Designing a Minibinder for a WXG100 Protein

A tryptophan in a loop between helices is the landmark of this site, on a WXG100 family type VII secretion target from Mycobacteriales. The binder is a 77-residue minibinder that meets it with two helices. All structures and binding effects here are computational predictions, with no experiment behind them.

Target sequence: MAGRIDTDPAALLAMARELRNAGQSIDQSIRKVRSALNSSQWNDNVRRDFEKNLEAIARMAKQIETVSDESQRMLTRKAQQLQAYLGR

Starting binder: MDPKKFLKLQSMLLDSLKKAQSGGPSKDELKEIMEAVMDLLGDIHKVLAMELVSEMDKKMDDKDDDEEEEEEEEEEE

The two are predicted to dock like this:
């Protein structure tokens, strides 16, 4: 059952769409964390450590978004190949 | 992407929030920050899970034995 998505062009395209939406959601979530910090009166060394680790996570998230874009293109291309193979 | 490094950073981030309970932000501020952090971590985990599925499809095409399928695809030109 779990292998159905790689044999159905519509499912592959839907997954590519969800992957794109999830990547955009990461950007929004980072902004949300920063907004919450900026609205707070939290201003000590613990906050500075938190921000340092947050920025490291943000850099990793950027790498994840790059891989996500590549995966999105691969899923779209695979869907197109299946459509061509099936004559659809 | 290094999932061990991410999990370590996640742990350190959450540990900082635990320390913040002792006198950093107010309870309402901490709640808002925590909720935003959980959203961020959840989004990252979701993308990683989807990327793992996508990477499995790609790796099935160009597994460690790389001389098989890729050479056939180049033949199509």
């Amino acid at each position: 059952m779990a292998g159905r998505i790689d044999t159905d062009p519509a499912a592959l395209l839907a997954m590519a769409r969800e992957l794109r939406n999830a990547g955009q959601s990461i950007d929004q979530s980072i902004r949300k964390v920063r907004s919450a910090l900026n609205s707070s009166q939290w201003n000590d060394n613990v906050r500075r450590d938190f921000e340092k680790n947050l920025e490291a996570i943000a850099r990793m998230a950027k790498q994840i978004e790059t891989v996500s874009d590549e995966s999105q293109r691969m899923l779209t291309r695979k869907a197109q190949q299946l459509q061509a193979y099936l004559g659809r | 992407m290094d999932p061990k490094k991410f999990l370590k950073l996640q742990s350190m981030l959450l540990d900082s929030l635990k320390k913040a309970q002792s006198g950093g932000p107010s309870k309402d501020e901490l709640k808002e920050i925590m909720e935003a952090v959980m959203d961020l971590l959840g989004d990252i985990h979701k993308v990683l899970a989807m990327e793992l599925v996508s990477e499995m499809d790609k790796k099935m095409d160009d597994k460690d034995d790389d001389e098989e399928e890729e050479e056939e695809e180049e033949e199509e030109e």

The landmark is target Trp42. Each step makes several substitutions in the binder and compares the result with the baseline, the best design so far. Substituted residues always belong to the binder, and the partners they touch belong to the target.

Step 1. Phe6→Leu alters a first-helix contact with target Met60, Met50→Leu a second-helix contact with Glu18 and Leu19, and Asp62→Arg a position with no lasting partner. The calculation shows no clear preference, so the baseline stays. Leu6 touches Ile57 and Met60, while Leu50 keeps the methionine's partners. Exchanging one hydrophobic side chain for another seems tolerable at both places.

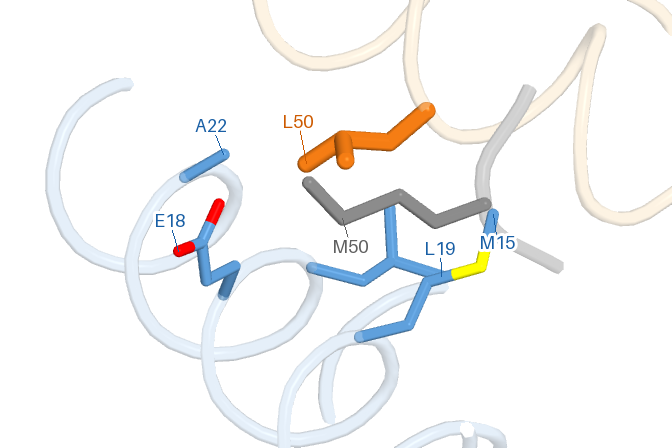
Met50→Leu beside target Met15, Glu18, Leu19 and Ala22, with the old side chain gray, the new one orange and target residues blue. The close-ups each come from a single predicted structure, whose polar contacts are dashed; a bond that most other predictions lack is treated as absent in the text.

Step 2. Ser16→Trp, Ile33→Trp and Met50→Phe all add bulk. Ser16 lies against target Phe50, Ile33 among Ala36, Leu37, Trp42 and Phe50, and Met50 against Glu18 and Leu19. The variant is strongly disfavored by the calculation and is dropped. It cannot be placed reliably on the target, so its contacts are unknown. Two tryptophans may overcrowd the space around target Phe50.

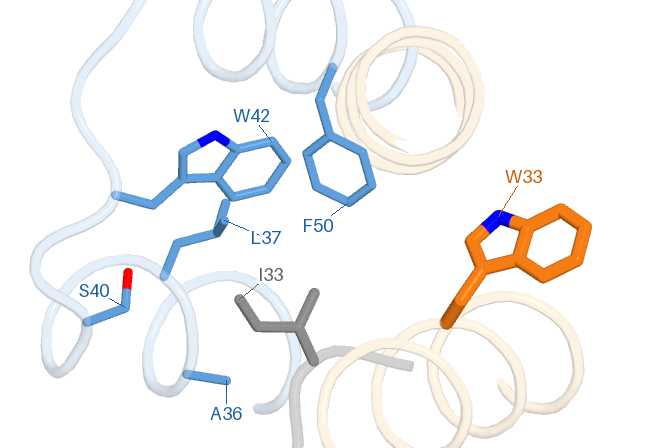
Ile33→Trp, overlaid on the baseline pose, near target Ala36, Leu37, Trp42 and Phe50.

Step 3. Ala20→Ile and Pro25→Trp enlarge two neighbors of target Trp42. Glu51→Val replaces a residue that touches Val67 and hydrogen-bonds to the backbone of Ser68. This design is far inferior by the score, with no dependable binding geometry, and is discarded. Crowding at Trp42 is a plausible cause, as is losing the proline that stiffens the binder's loop.

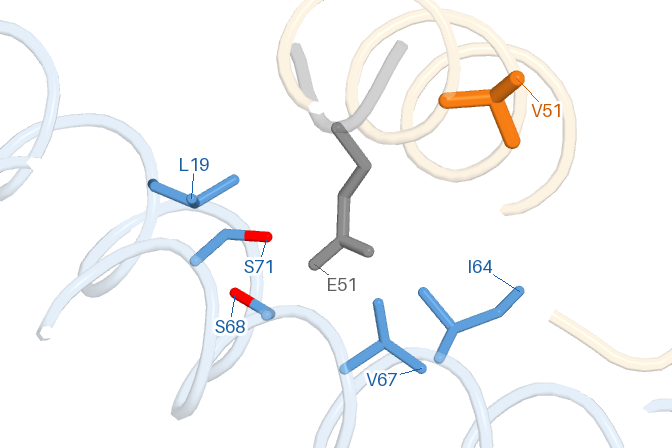
Glu51→Val, overlaid on the baseline pose, near target Leu19, Val67 and Ser68.

Step 4. Pro25→Arg and Ile33→Ser put polar groups in place of nonpolar contacts with target Trp42, and Asp39→Glu lengthens the acid that pairs with Lys32. The set is predicted to destabilize the complex greatly and is not kept. No trustworthy pose emerges. Serine probably leaves the hydrophobic patch under Ile33 poorly covered, though the loop change may also matter.

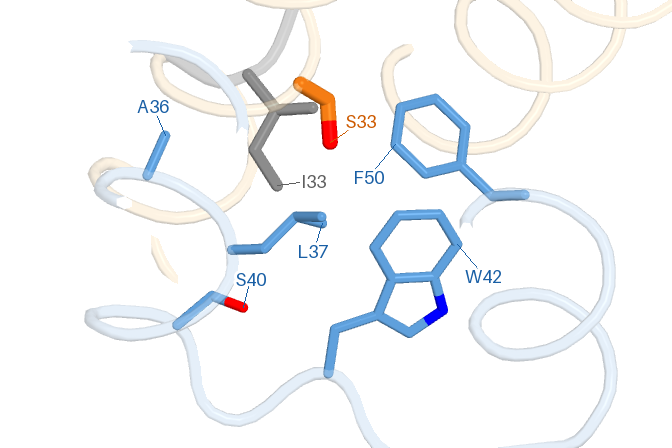
Ile33→Ser, overlaid on the baseline pose, near target Ala36, Leu37, Trp42 and Phe50.

Step 5. Lys5→Asn shortens a side chain resting on target Met60, and Glu29→Asp shortens one that touches Ser40 and hydrogen-bonds to the Gln41 backbone. Ile33→Thr revisits the patch beside Trp42. The result is a much poorer predicted binder, of uncertain placement, and the baseline stands. Threonine is branched like isoleucine but smaller and polar. With tryptophan and serine also appearing in heavily penalized variants, position 33 may need both the right size and a nonpolar surface.

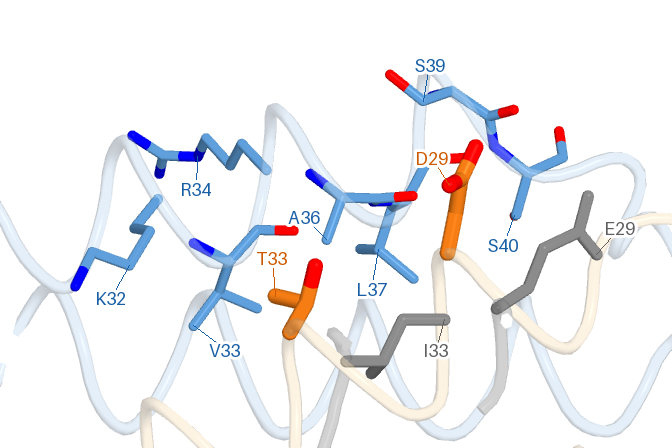
Ile33→Thr and Glu29→Asp, overlaid on the baseline pose, near target Ala36, Leu37 and Ser40.

Step 6. Pro25→Gln changes the loop residue beside target Trp42. In the second helix, Leu40→Lys replaces a contact with Ser29, Ile30 and Val33, and Ile44→Phe a contact with Ile26. By the score this variant is far inferior, and it is set aside. The model finds no convincing way to seat it. Burying a lysine's charge against aliphatic side chains would be costly, although the other substitutions could contribute.

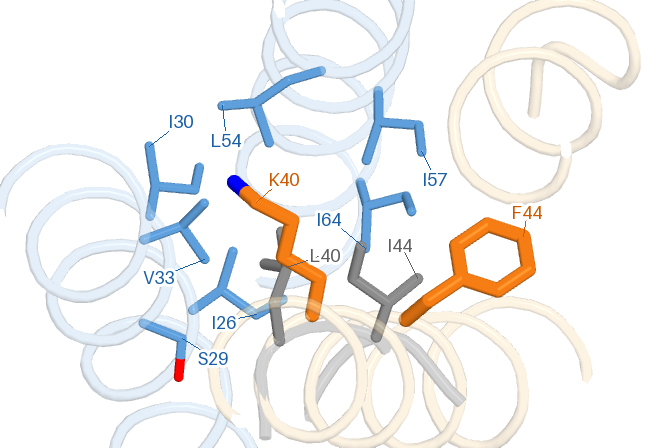
Leu40→Lys and Ile44→Phe, overlaid on the baseline pose, near target Ile26, Ser29, Ile30 and Val33.

Step 7. Leu17→Gln replaces a residue lying against target Trp42 and Phe50. It comes with Asp39→Glu at the salt bridge to Lys32 and Met50→Gln beside Glu18 and Leu19. The calculation strongly disfavors the combination, leaving the baseline unchanged. Glu39 preserves the salt bridge, but Gln17 has no stable partner and Gln50 retains only Leu19. The likely cost is lost hydrophobic contact, especially with the aromatic rings.

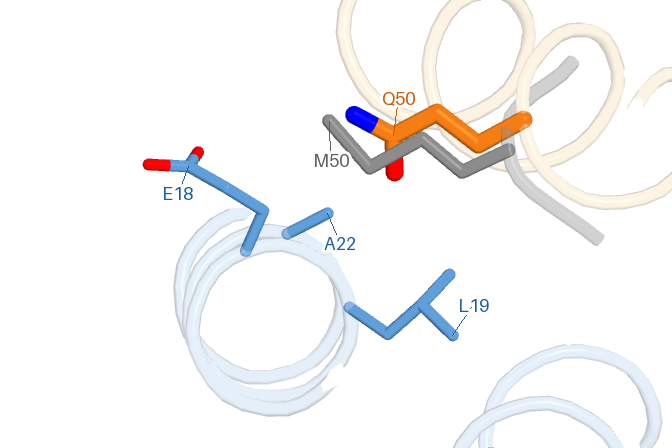
Met50→Gln beside target Glu18, Leu19 and Ala22.

Step 8. The substitutions are Met12→Glu, next to target Asn53; Glu29→Phe, at the contact with Ser40 and the Gln41 backbone; and Val37→Phe, against Val33 and Phe50. A large destabilization of the complex is predicted, and none is retained. Glu12 hydrogen-bonds to Asn53, and Phe29 spreads over Ala36, Leu37, Ser40 and Trp42. However, the Gln41 hydrogen bond and the Lys32 salt bridge disappear, and Phe37 only grazes Val33 and Ile57. The new contacts apparently cannot repay the fit that is lost.

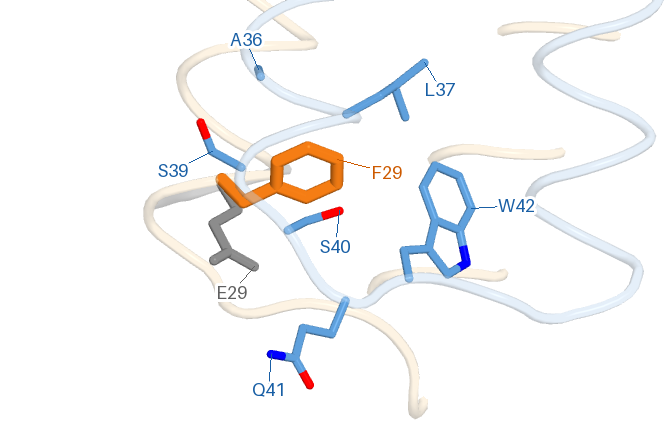
Glu29→Phe beside target Ala36, Leu37, Ser40, Gln41 and Trp42.

Step 9. Met50→Leu returns beside target Glu18 and Leu19. With it come Glu51→Leu, at the contact with Val67 and Ser68, and Asp57→Gly, which removes an acid near the like-charged Asp6. The design is about level by the score, so the baseline holds. Leu50 keeps its partners, Leu51 turns to Leu19, and Gly57 brushes Arg4. Relief of repulsion and a new nonpolar contact may offset the lost Ser68 hydrogen bond.

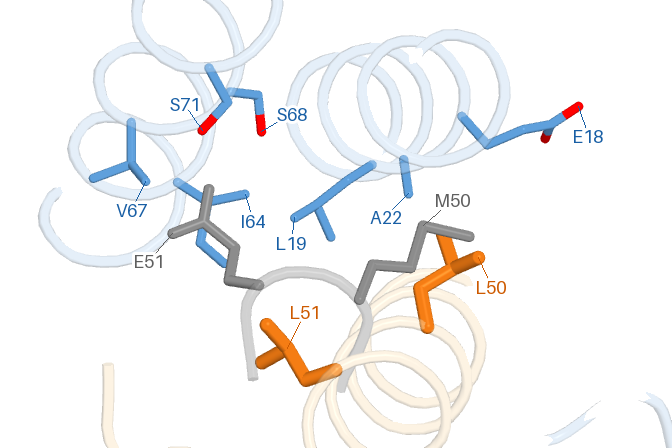
Met50→Leu and Glu51→Leu near target Glu18, Leu19, Val67 and Ser68.

Step 10. Met1→Ile changes the terminal residue lying on target Met60 and Ile64. Glu51→Ser shortens the partner of Val67 and Ser68, and Asp57→Glu lengthens the acid near Asp6. This is a poorer predicted binder and is not carried forward. Ile1 holds only Ile64, and neither Ser51 nor Glu57 finds a regular partner. Unlike leucine at position 51, serine offers nothing in exchange for the lost contacts, which may explain part of the decline.

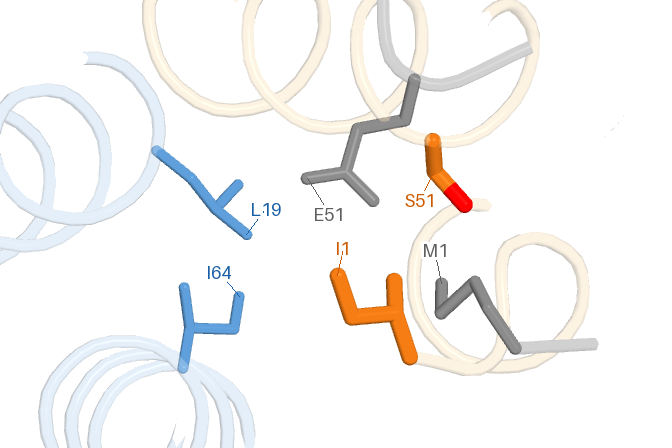
Met1→Ile and Glu51→Ser near target Leu19 and Ile64, with the old binder overlaid on the new pose.

Step 11. Leu13→Ile reshapes a residue nestled among target Phe50, Asn53, Leu54 and Ile57. Leu40→Gln alters the contact with Ser29, Ile30 and Val33, and Met50→Trp the one with Glu18 and Leu19. Strongly disfavored by the calculation, the variant is dropped. Its position on the target is unresolved. As in step 6, a polar residue at position 40 is suspect, though branching at 13 or bulk at 50 could also disturb the fit.

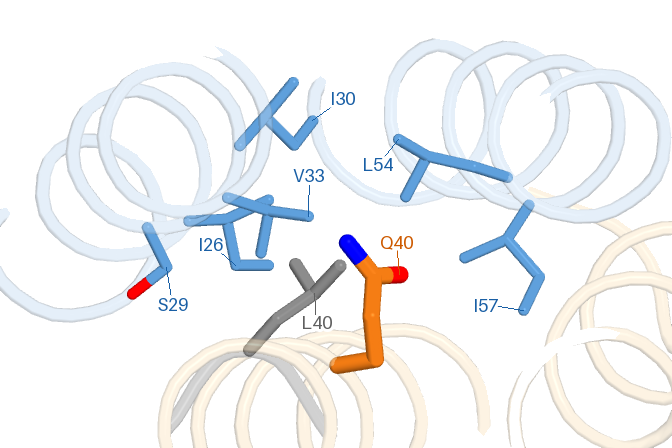
Leu40→Gln, overlaid on the baseline pose, near target Ile26, Ser29, Ile30 and Val33.

Step 12. Ser54→Phe, Met60→Arg and Asp61→Phe lie farther along the second helix. Ser54 only skims target Ser71 and Leu75, Met60 has no persistent contact, and Asp61 just reaches Lys78. Together they are predicted to stabilize the complex, and this design becomes the baseline. Phe54 settles among Met15, Leu19, Ser71 and Leu75, Phe61 lies against Lys78, and Arg60 stays unengaged. The rings probably cover hydrophobic surface that the small polar residues left open, though their shares cannot be separated.

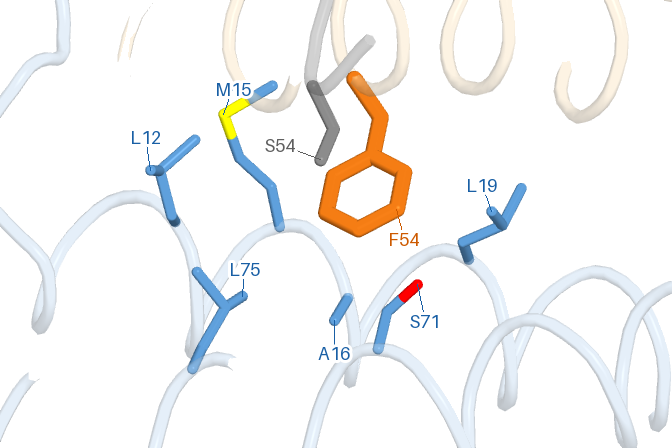
Ser54→Phe among target Met15, Leu19, Ser71 and Leu75, with the old binder overlaid on the new pose.

Step 13. Phe6→Leu replaces a ring now touching target Met60 and Ile64. Asp57→Gln neutralizes the acid near Asp6, and Asp62→Asn an acid that now forms a salt bridge with Lys78. The variant is superior by the score, and all three enter the baseline. Leu6 touches Ile57 and Met60, Gln57 rests on Met15, and Asn62 hydrogen-bonds to Lys78; binder Phe54 also reaches Leu12. Since Phe6→Leu was part of a neutral set in step 1, trading repulsion for contact at position 57 is an attractive but unproven explanation.

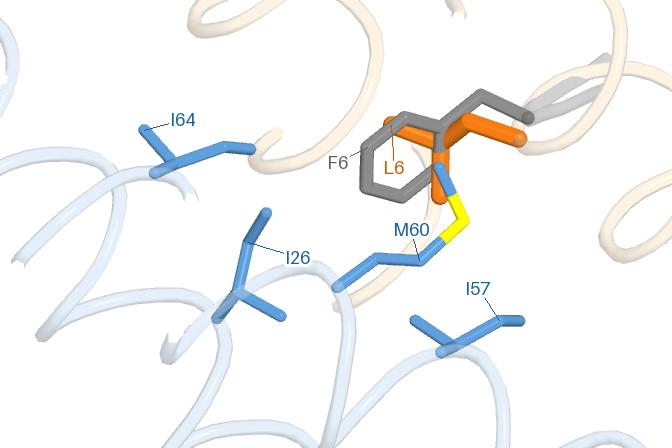
Phe6→Leu near target Ile26, Ile57, Met60 and Ile64.

Step 14. Asp2→Leu changes a residue at the fringe of target Met60, Gly23→Ser an unpartnered loop position, and Val53→Ala a contact with Met15. The calculation disfavors this set, and it is discarded. Leu2 gains Met60, but binder Met1 loses both Met60 and Ile64. Ser23 merely brushes Asp44, and Ala53 hardly reaches Met15. The leucine seems to displace an existing contact while the alanine thins another.

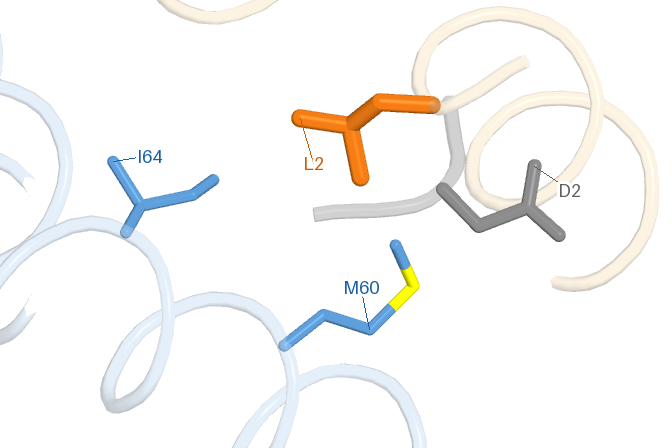
Asp2→Leu near target Met60 and Ile64.

Step 15. Leu9→Lys puts a charge on a residue touching target Asn53, Ala56 and Ile57. Val47→Met lengthens a contact with Ala22, Ile26 and Ile64, and Phe61→Leu removes a ring now among Pro9, Leu12, Leu75 and Lys78. The outcome is a far poorer predicted binder, so the baseline remains. The binder shifts on the target: Lys9 and Leu61 lose their partners, and Met47 ends up at Trp42. That contact probably reflects a disrupted arrangement, perhaps driven by the lysine avoiding burial.

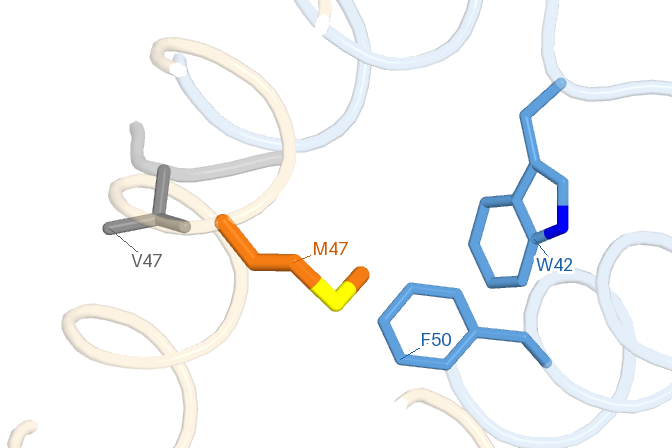
Val47→Met with target Trp42 and Phe50, the old binder overlaid on the new pose.

Step 16. Asp39→Tyr, Ile44→Trp and Phe61→Trp introduce large aromatics. Asp39 now only grazes target Ser29 and Lys32, Ile44 touches Ile57, and Phe61 meets Pro9, Leu12, Leu75 and Lys78. These are predicted to destabilize the complex severely and are not adopted. Trp44 reaches Ile26, Ile57, Met60 and Ile64, but binder Met1, Leu6 and Leu9 each lose contact. Trp61 gives up Pro9, and Tyr39 scarcely meets Ser29. The bulk at 44 may wedge the first helix away.

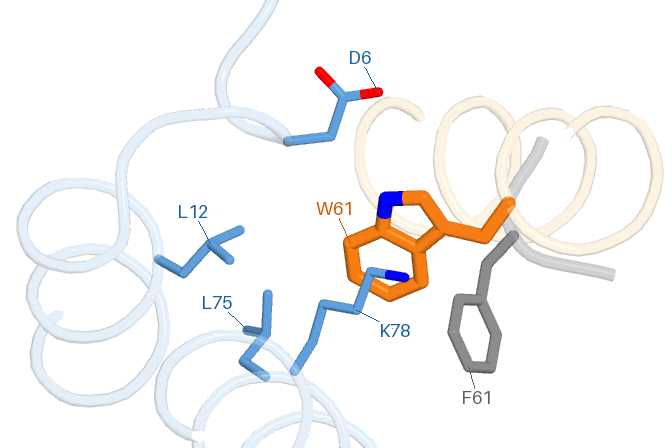
Phe61→Trp near target Leu12, Leu75 and Lys78, with the old binder overlaid on the new pose.

Step 17. Asp43→Leu replaces a residue that touches target Ser25 and Ile26 and hydrogen-bonds to Ser29. Asp64→Leu alters a faint contact with Gly3, and Glu70→Asp a position without a partner. Predicted binding is essentially unchanged, and the baseline is kept. Leu43 retains Ser25 and Ile26 without the hydrogen bond, Leu64 meets Ile5, and Asp70 stays free. Binder Leu6 loses Ile57 and Met60, so gains and losses may cancel.

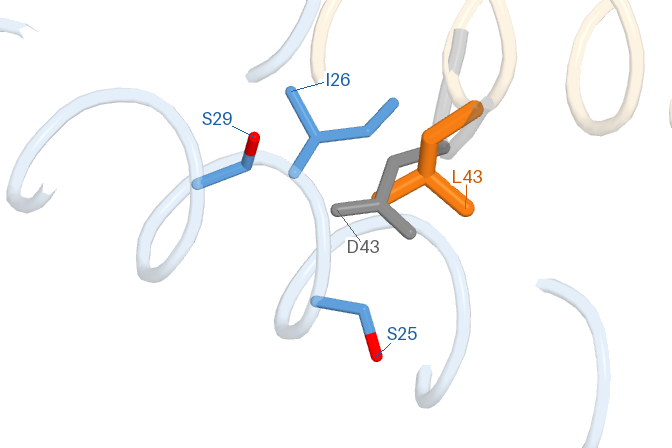
Asp43→Leu beside target Ser25, Ile26 and Ser29.

Step 18. Met12→Val shortens a contact with target Asn53, and Lys58→Arg changes a residue skimming Leu12 and Ser71. Phe61→Leu again replaces the ring among Pro9, Leu12, Leu75 and Lys78. The design is inferior by the score and is dropped. Val12 keeps Asn53, and Arg58 only brushes Leu12 and Met74. Leu61 touches Thr7 and Leu12 but misses Pro9, Leu75 and Lys78, suggesting that it is too small to span this patch.

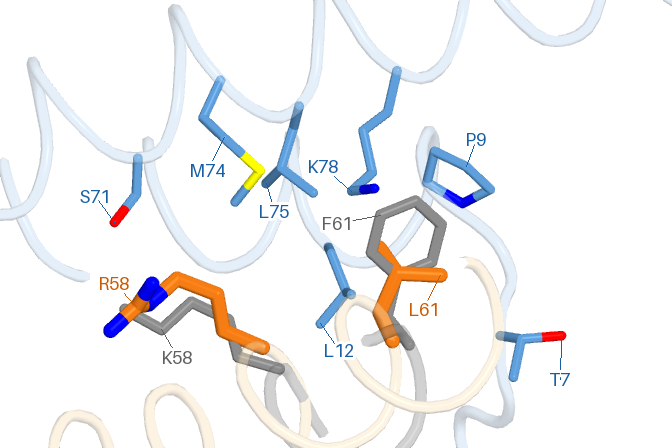
Phe61→Leu and Lys58→Arg near target Pro9, Leu12, Met74, Leu75 and Lys78.

The best design is that of step 13, carrying Phe6→Leu, Ser54→Phe, Asp57→Gln, Met60→Arg, Asp61→Phe and Asp62→Asn. It is a far better predicted binder than the start, and its interface is modelled with confidence.

Final binder: MDPKKLLKLQSMLLDSLKKAQSGGPSKDELKEIMEAVMDLLGDIHKVLAMELVFEMQKKRFNKDDDEEEEEEEEEEE

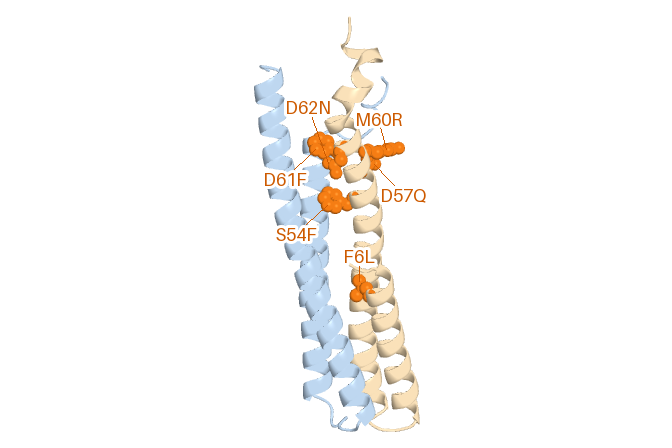
The final complex, with the target pale blue, the binder pale orange and side chains that differ from the start as orange spheres.

Since no substitution is tested alone, the preferences at individual positions are inferences. The predictions favor a long, closely fitted hydrophobic face. Around target Trp42 and Phe50, they favor keeping binder Leu13, Leu17, Ala20, Pro25, Ile33 and Val37, with Glu29 hydrogen-bonding to the target's Gln41 backbone. In the middle, modest aliphatic side chains at binder positions 9, 40, 44 and 47 cover target Ile26, Ile30, Ile57 and Ile64. Position 50 accepts methionine or leucine.

At the far end, the predictions favor phenylalanine at binder positions 54 and 61, covering target Leu12, Met15, Leu19 and Leu75, with neutral amides at 57 and 62 beside target Met15 and Lys78. They weigh against polar or charged residues in the hydrophobic face, added bulk where it already fits, and either leucine or tryptophan at 61. Large rings appear to pay where small residues leave nonpolar target surface uncovered.